Scientist: The target is a Fido domain-containing protein from Actinomycetes, and the starting design is an 84-residue minibinder.

Target sequence: MTDYPTTAEVLIAAEYACGFRPIVRDAGLLESSLMRPTATVFGHDAYPGIWDKAAALLHSLVTTQALADGNKRTGWAACWLLLGLNGHRISATLDVDTAEAFVQSIAANELTWEQIAERLPEFAEMSSPRL

Starting design: MKKRILVVIFAGFAAAFWSIIQENKKDGGDEYSEKMREVFQEAYEILEEIMDELLKSDLSDEEIEEIAKEVIKDFLEEIEEARQ

Computed backbone of the complex, before any changes:
Amino acid sequence: MTDYPTTAEVLIAAEYACGFRPIVRDAGLLESSLMRPTATVFGHDAYPGIWDKAAALLHSLVTTQALADGNKRTGWAACWLLLGLNGHRISATLDVDTAEAFVQSIAANELTWEQIAERLPEFAEMSSPRL
Amino acid sequence: MKKRILVVIFAGFAAAFWSIIQENKKDGGDEYSEKMREVFQEAYEILEEIMDELLKSDLSDEEIEEIAKEVIKDFLEEIEEARQ
Repeated sequence: MTDYPTTAEVLIAAEYACGFRPIVRDAGLLESSLMRPTATVFGHDAYPGIWDKAAALLHSLVTTQALADGNKRTGWAACWLLLGLNGHRISATLDVDTAEAFVQSIAANELTWEQIAERLPEFAEMSSPRL
Repeated sequence: MKKRILVVIFAGFAAAFWSIIQENKKDGGDEYSEKMREVFQEAYEILEEIMDELLKSDLSDEEIEEIAKEVIKDFLEEIEEARQ
């Protein structure tokens, strides 16, 4: 049901995001980070919702530093690539300062994946539920 | 898949803007940063419209990829020129 990006697709997105093709410092770590959203515990998804999966992916890529440079930009791009493949686009009116502060907090390991998942819809085009 | 490359390129382009805007904010101050944000928002909305048209088209995967890459390159060049 969930459409996951490939490593090659993530590196293409990262190239646009960074302005250069990232050098993979640790291919095993990169693969592990990309596979985290698929993790299961006792036969159940560890990250059951699409926002949970995106949060796991973003957190892993930002904190594990599998690339020589561009880990934050790659994490952000890969997160929105996963969401985009599953029907959620980033907002055209994105508050860039808020997004940067958010990713910086993730890089500082100040947010849990649950908190990340709770915040991610704020940046999406489809994040205006009825109140 | 056919439409996957559009999503890949779009995600990368969107991620580039937060970095570009923050770097220019250091050099150009708040007025310049607001101008670049407006340029980004307009480009992003145009790219969404083009992507929607490409998804409806009968064009081949290769034709779609070439158009999307060309459009994005043109926007990145316009953004760079606006930084001048």

How does the binder sit?

Colleague: Its first helix lies along a helical face of the target that includes Ala17, Trp76 and Leu81. At one end, binder Arg4 pairs with target Asp3 and Glu9; at the other, binder Lys25 pairs with target Asp97. The second helix follows the target loop around Arg89, and the third touches target Tyr16. All structures and binding effects here are computed, not measured. This design is our reference until a variant beats it.

Scientist: In the binder, isoleucine 9 to proline and glycine 12 to leucine: keep or toss?

Colleague: Toss; predicted binding is far worse. Binder Ile9 rests against target Tyr16, and binder Gly12 shares a backbone hydrogen bond with target Ala17. The variant has no reliable placement. Proline may disrupt the first helix, and leucine may crowd a close approach.

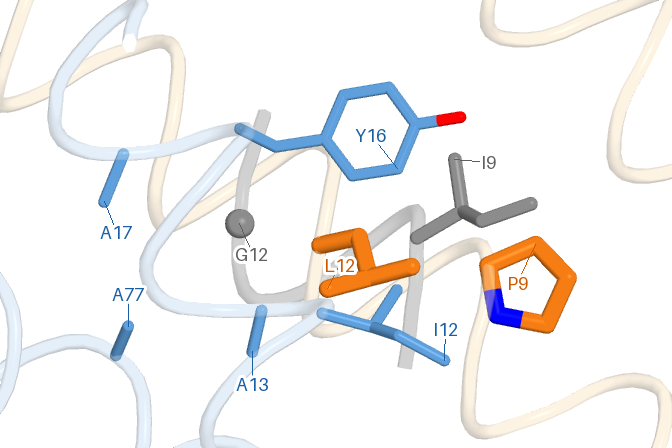
Glycine 12 to leucine and isoleucine 9 to proline near target Tyr16 and Ala17, with old side chains gray, new ones orange and target residues blue. Throughout, dashed lines are the polar contacts of just the one model drawn; the text counts only contacts that most of the models share.

Scientist: Are arginine 4 to leucine, valine 8 to alanine and isoleucine 9 to leucine bad news for binding?

Colleague: Yes, predicted binding suffers badly, and the pose becomes uncertain. Leucine cannot reproduce binder Arg4's salt bridges or its hydrogen bond to target Tyr4's backbone. Alanine also offers less surface to target Ile12 and Leu81 than valine does. This variant alone cannot separate the edits.

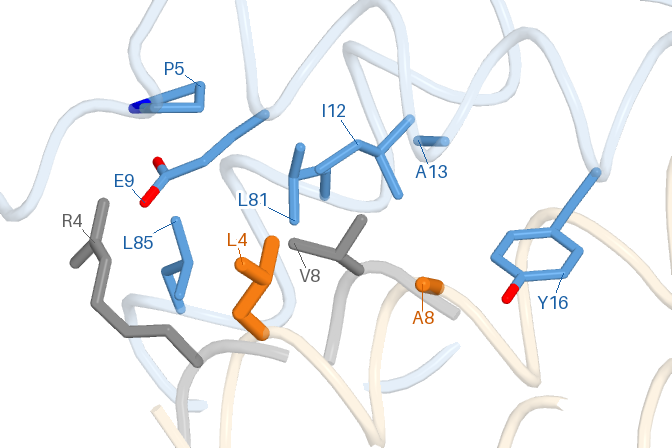
Arginine 4 to leucine and valine 8 to alanine near target Glu9, Ile12 and Leu81.

Scientist: Take arginine 4 to glutamate, alanine 15 to phenylalanine and glutamate 45 to aspartate. Which binds more tightly, variant or reference?

Colleague: The reference, by a wide predicted margin. The variant finds no convincing fit. Glutamate could repel the target acids that binder Arg4 attracts, and phenylalanine may overfill the space against target Ala17 and Ala77. Binder Glu45 only grazes target Ala92 to begin with.

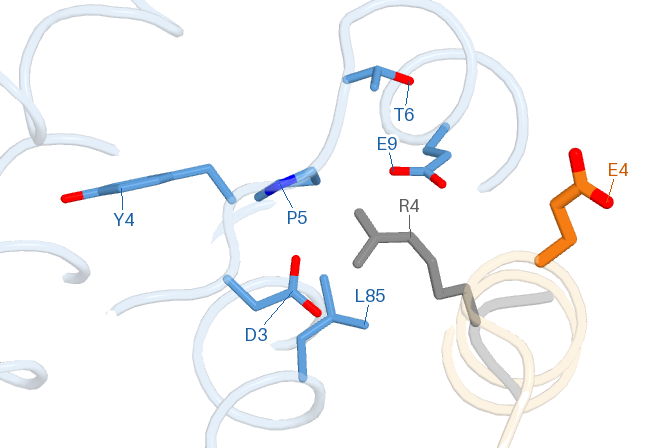
Arginine 4 to glutamate near target Asp3, Tyr4 and Glu9.

Scientist: Arginine 4 to phenylalanine, isoleucine 9 to leucine and tryptophan 18 to tyrosine: keep or toss?

Colleague: Toss; modelled binding worsens greatly, with no dependable pose. Binder Trp18 spreads across target Arg73, Trp76 and Val96, and tyrosine is smaller. But this variant also removes binder Arg4, making those salt bridges a recurring suspect.

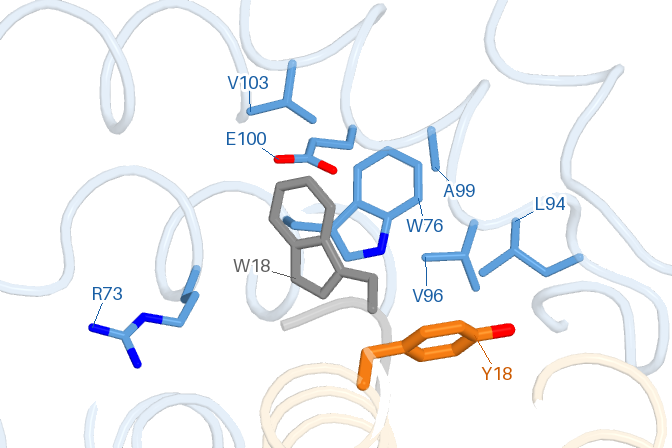
Tryptophan 18 to tyrosine, laid onto the earlier design's pose, near target Arg73, Trp76 and Val96.

Scientist: Frankly, are lysine 3 to arginine, valine 8 to alanine and isoleucine 9 to leucine bad news?

Colleague: No, good news: predicted binding rises, and this becomes the reference. Binder Lys3 has no stable partner, whereas arginine hydrogen-bonds to the backbone of target Gly84 and Leu85 and lies against Leu131. Binder Ala8 retains only target Leu81, while binder Leu9 reaches target Ile12 as well as Tyr16. Those two edits also accompanied arginine 4 to leucine, which further implicates losing Arg4 in that drop.

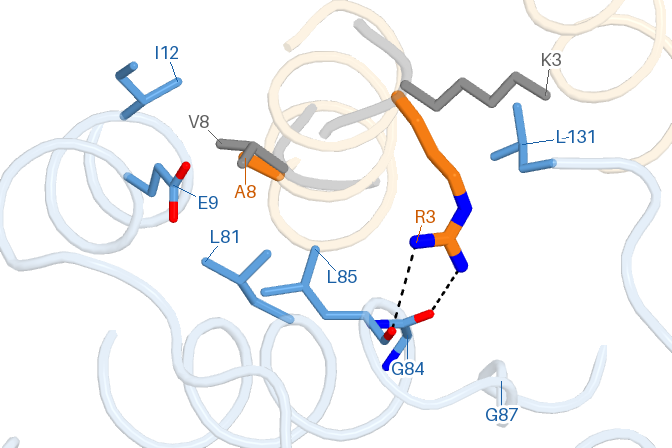
Valine 8 to alanine and lysine 3 to arginine near target Leu81, Gly84, Leu85 and Leu131.

Scientist: Compare tyrosine 44 to lysine plus isoleucine 72 to methionine with the reference. Which binds more tightly?

Colleague: The reference is predicted to, by far. Binder Tyr44 lies along the target loop and hydrogen-bonds to its Arg89. Lysine keeps a backbone bond to target Ile90 and gains a salt bridge with target Glu125, but brings positive charge beside Arg89. Methionine loses binder Ile72's contact with target Tyr16. Either the repulsion or the lost packing could be responsible.

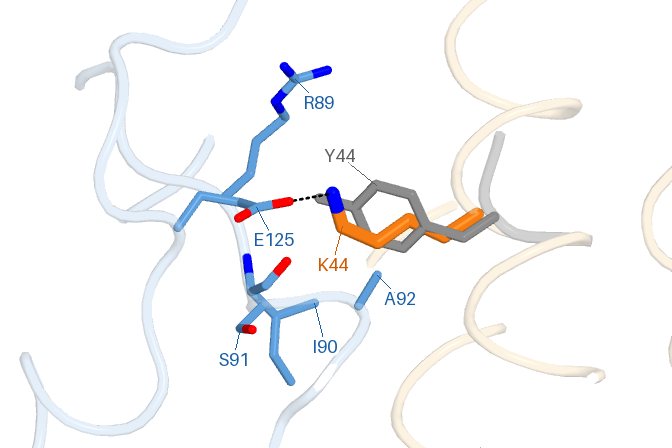
Tyrosine 44 to lysine near target Arg89, Ile90 and Glu125.

Scientist: Tryptophan 18 to glutamine and phenylalanine 40 to tyrosine: keep or toss?

Colleague: Keep; predicted binding improves, and both join the reference. Binder Gln18 trades broad aromatic packing for a hydrogen bond to target Trp76 and contact with Leu94 and Val96. Binder Tyr40 touches target Ala92 as phenylalanine does. Binder Gly12's backbone bond, absent in the previous reference, returns, so perhaps the helix seats better.

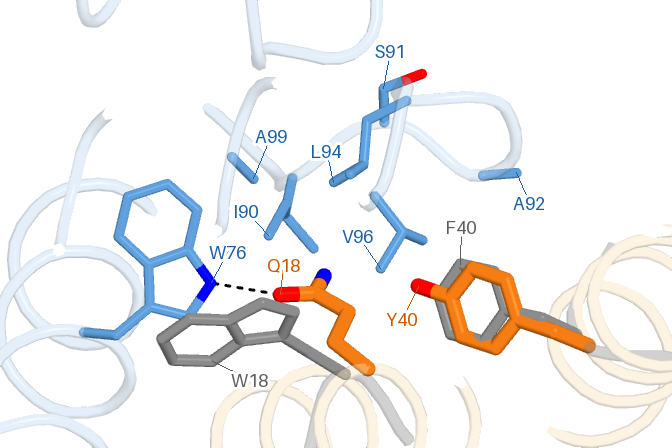
Tryptophan 18 to glutamine and phenylalanine 40 to tyrosine near target Trp76, Ala92 and Val96.

Scientist: Do alanine 11 to leucine, glutamate 49 to asparagine and methionine 51 to glutamine spell bad news?

Colleague: Yes, computed binding falls steeply, and the placement is unreliable. Binder Ala11 faces target Trp80 and Leu81, where leucine may be too bulky. The other edits remove the charge pairing with target Arg130 and the hydrophobic side chain against target Leu131, so any of them could contribute.

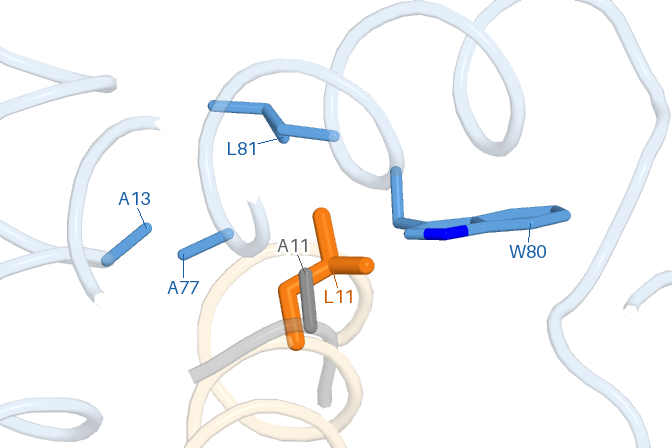
Alanine 11 to leucine near target Ala77, Trp80 and Leu81.

Scientist: With isoleucine 21 to methionine and tyrosine 44 to glutamate, does the variant or the reference bind more tightly?

Colleague: Neither; the predictions look equivalent, so the reference stays. Methionine preserves the contact with target Val96, while glutamate only brushes target Ile90 and Ala92. The tyrosine ring thus seems dispensable, suggesting that the lysine variant suffers from its charge or its companion edit.

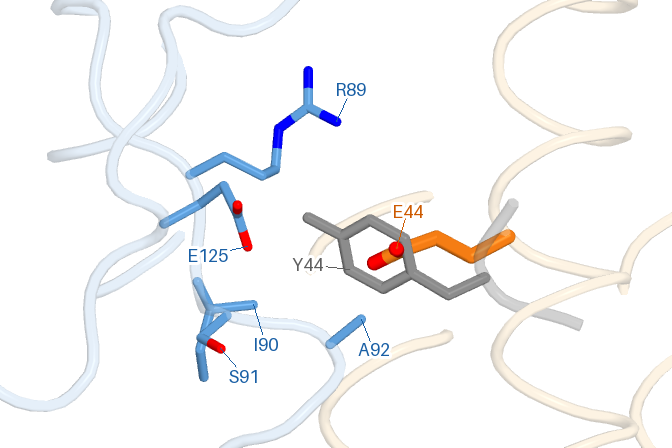
Tyrosine 44 to glutamate near target Arg89, Ile90 and Ala92.

Scientist: Phenylalanine 13 to tyrosine, alanine 16 to arginine and glutamate 48 to arginine: keep or toss?

Colleague: Toss; expected binding is much weaker. Binder positions 13 and 16 retain their contacts, but binder Glu48's salt bridge with target Arg89 gives way to neighbouring positive charges. As with binder Lys44, a new bridge to target Glu125 does not rescue the variant. Repulsion is a plausible cause.

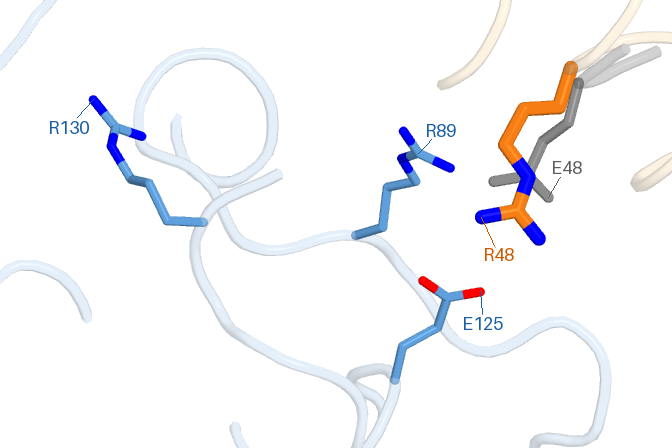
Glutamate 48 to arginine near target Arg89, Glu125 and Arg130.

Scientist: Are glutamine 18 to serine and glutamate 65 to phenylalanine bad news for binding?

Colleague: Yes, predicted binding suffers. Serine seems too short: it loses the hydrogen bond to target Trp76 and scarcely reaches Leu94 and Val96. Binder Gln22 also loses its bond to target Asp97. Binder Phe65 gains packing against target Ile12, apparently without compensating.

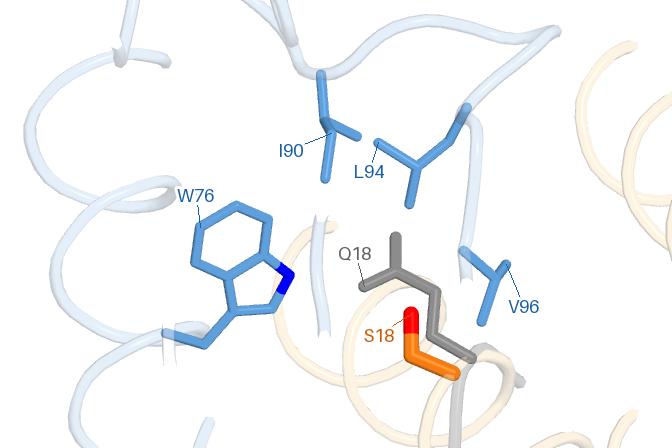
Glutamine 18 to serine near target Trp76, Leu94 and Val96.

Scientist: Set arginine 3 to leucine, glycine 12 to valine and lysine 25 to histidine against the reference. Which binds more tightly?

Colleague: The reference, by a large computed margin. Binder Leu3 loses the hold on target Gly84 and Leu131. Binder Val12 presses against target Ala13 and Tyr16 without the backbone bond to Ala17, possibly wedging the helix away. Binder His25 makes a hydrogen bond to target Asp97 in place of a salt bridge.

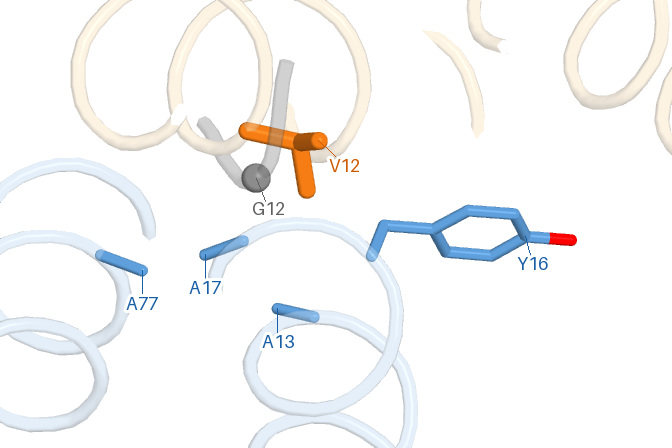
Glycine 12 to valine near target Ala13, Tyr16 and Ala17.

Scientist: Arginine 3 to proline, glutamine 41 to alanine and leucine 55 to isoleucine: keep or toss?

Colleague: Toss; predicted binding worsens. Proline cannot donate arginine's hydrogen bond to target Gly84, and alanine gives up glutamine's contact with target Thr93. Binder position 55 has no lasting target contact either way, so the first two edits are likelier causes.

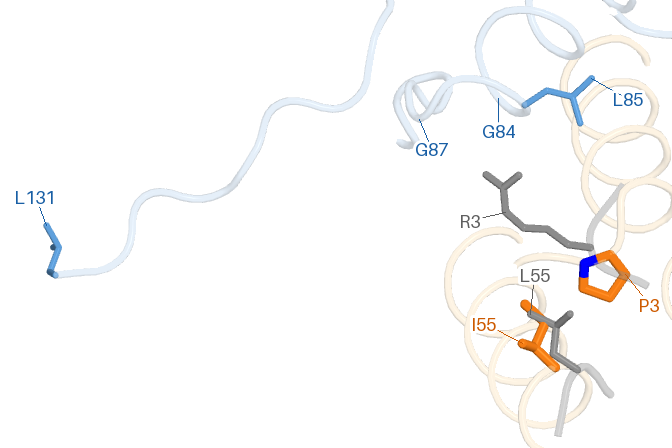
Arginine 3 to proline and leucine 55 to isoleucine, with target Gly84, Leu85 and Leu131.

Scientist: And arginine 3 to asparagine with leucine 55 to tyrosine, is that bad news?

Colleague: Yes, modelled binding drops sharply. Asparagine can donate hydrogen bonds but apparently lacks the reach for target Gly84 and Leu131. Binder Tyr55 finds no regular target partner either. The contacts don't explain why this drop exceeds the proline variant's.

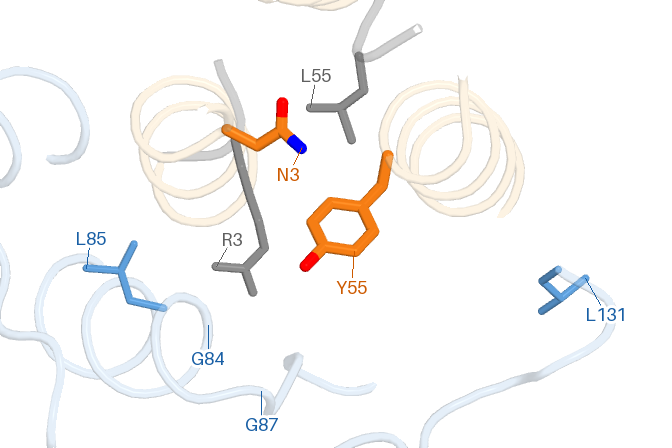
Arginine 3 to asparagine and leucine 55 to tyrosine, with target Gly84, Leu85 and Leu131.

Scientist: Which binds more tightly, the reference or a variant with arginine 4 to asparagine, alanine 8 to methionine and glutamate 48 to tyrosine?

Colleague: The reference is predicted to bind far more tightly. The variant has no trustworthy pose. It lacks the charges that pair with target Asp3, Glu9 and Arg89, and methionine may crowd the spot where alanine meets target Leu81.

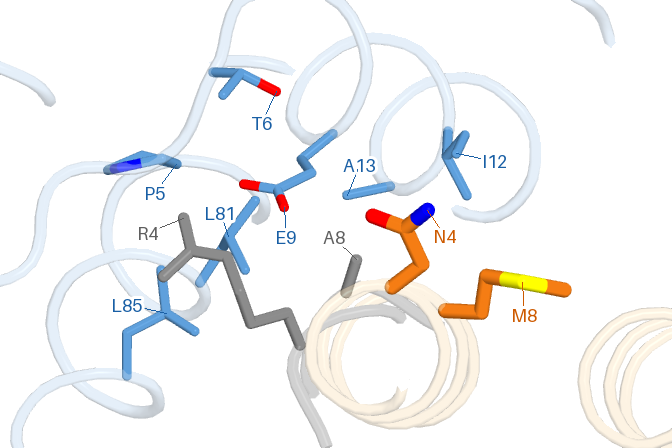
Arginine 4 to asparagine and alanine 8 to methionine, laid onto the earlier design's pose, near target Glu9 and Leu81.

Scientist: Alanine 11 to valine, alanine 15 to valine and alanine 16 to glycine: keep or toss?

Colleague: Keep; computed binding improves, and all three enter the reference. Binder Val11 meets target Ala77 and Trp80, where alanine meets Trp80 and Leu81. Binder Val15 adds target Trp76 to its contacts with Ala17 and Ala77, while binder Gly16 merely skims the surface. Valines may fill shallow hollows that leucine and phenylalanine overfill, though no edit is isolated.

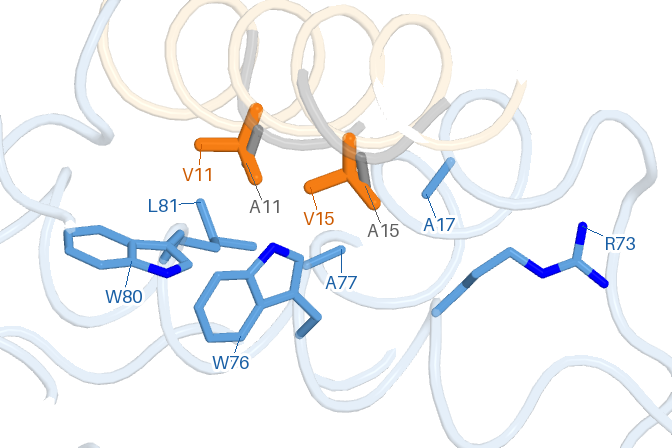
Alanine 15 to valine and alanine 11 to valine near target Trp76, Ala77 and Trp80.

Scientist: Honestly, are glutamine 22 to leucine, methionine 51 to leucine and isoleucine 72 to leucine bad news?

Colleague: No, the prediction is neutral, and the reference stays. Binder Leu22 loses glutamine's hydrogen bonds to target Asp97 and Glu100 but nestles against both and Val96, perhaps an even trade. The other leucines preserve contact with target Leu131 and Tyr16.

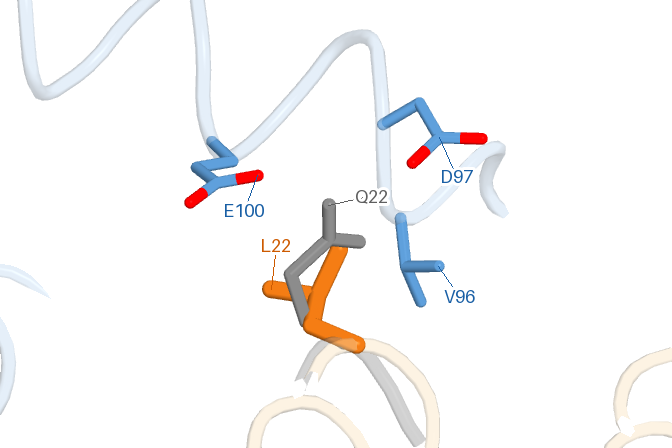
Glutamine 22 to leucine near target Val96, Asp97 and Glu100.

Scientist: Compare arginine 3 to glutamate, alanine 8 to valine and glutamine 41 to alanine with the reference. Which binds more tightly?

Colleague: The reference is expected to. Binder Glu3 loses arginine's bonds to the backbone of target Gly84, Leu85 and Leu131, and binder Ala41 loses target Thr93. Binder Val8 regains target Glu9, Ile12 and Ala13, but binder Gly12's backbone bond disappears. The added packing seems insufficient to cover the losses.

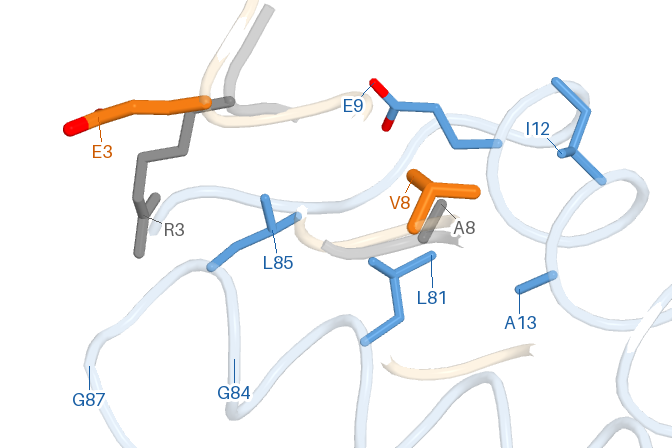
Alanine 8 to valine and arginine 3 to glutamate near target Ile12, Leu81 and Gly84.

Scientist: Which design comes out best overall?

Colleague: The current reference, predicted to bind far better than the start, with a confidently modelled interface. Its edited residues are Arg3, Ala8, Leu9, Val11, Val15, Gly16, Gln18 and Tyr40.

Final design: MKRRILVALFVGFAVGFQSIIQENKKDGGDEYSEKMREVYQEAYEILEEIMDELLKSDLSDEEIEEIAKEVIKDFLEEIEEARQ

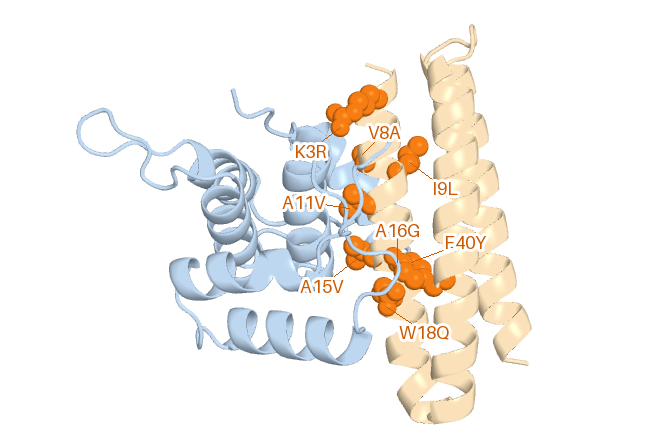
The whole final complex, with the target pale blue, the binder pale orange and side chains that differ from the start as orange spheres.

Scientist: So what does this target want from a binder?

Colleague: The edits come in groups, so each preference is an inference. The predictions favor two arginines early in the first helix: Arg3 to reach the target backbone around Gly84, and Arg4 to pair with target Asp3 and Glu9. Along that helix they favor compact hydrophobic side chains at 8, 11 and 15, glycine at 12 for a close backbone approach, and glutamine at 18 to reach target Leu94 and Val96. On the second helix, they favor glutamate at 48 facing target Arg89.

Binder positions 21, 22 and 44 allow some change. The predictions argue against replacing either arginine, putting proline in the first helix, adding bulky side chains at 8, 11, 12 or 15, shortening 18 to serine, or placing positive charge at 44 or 48 beside target Arg89.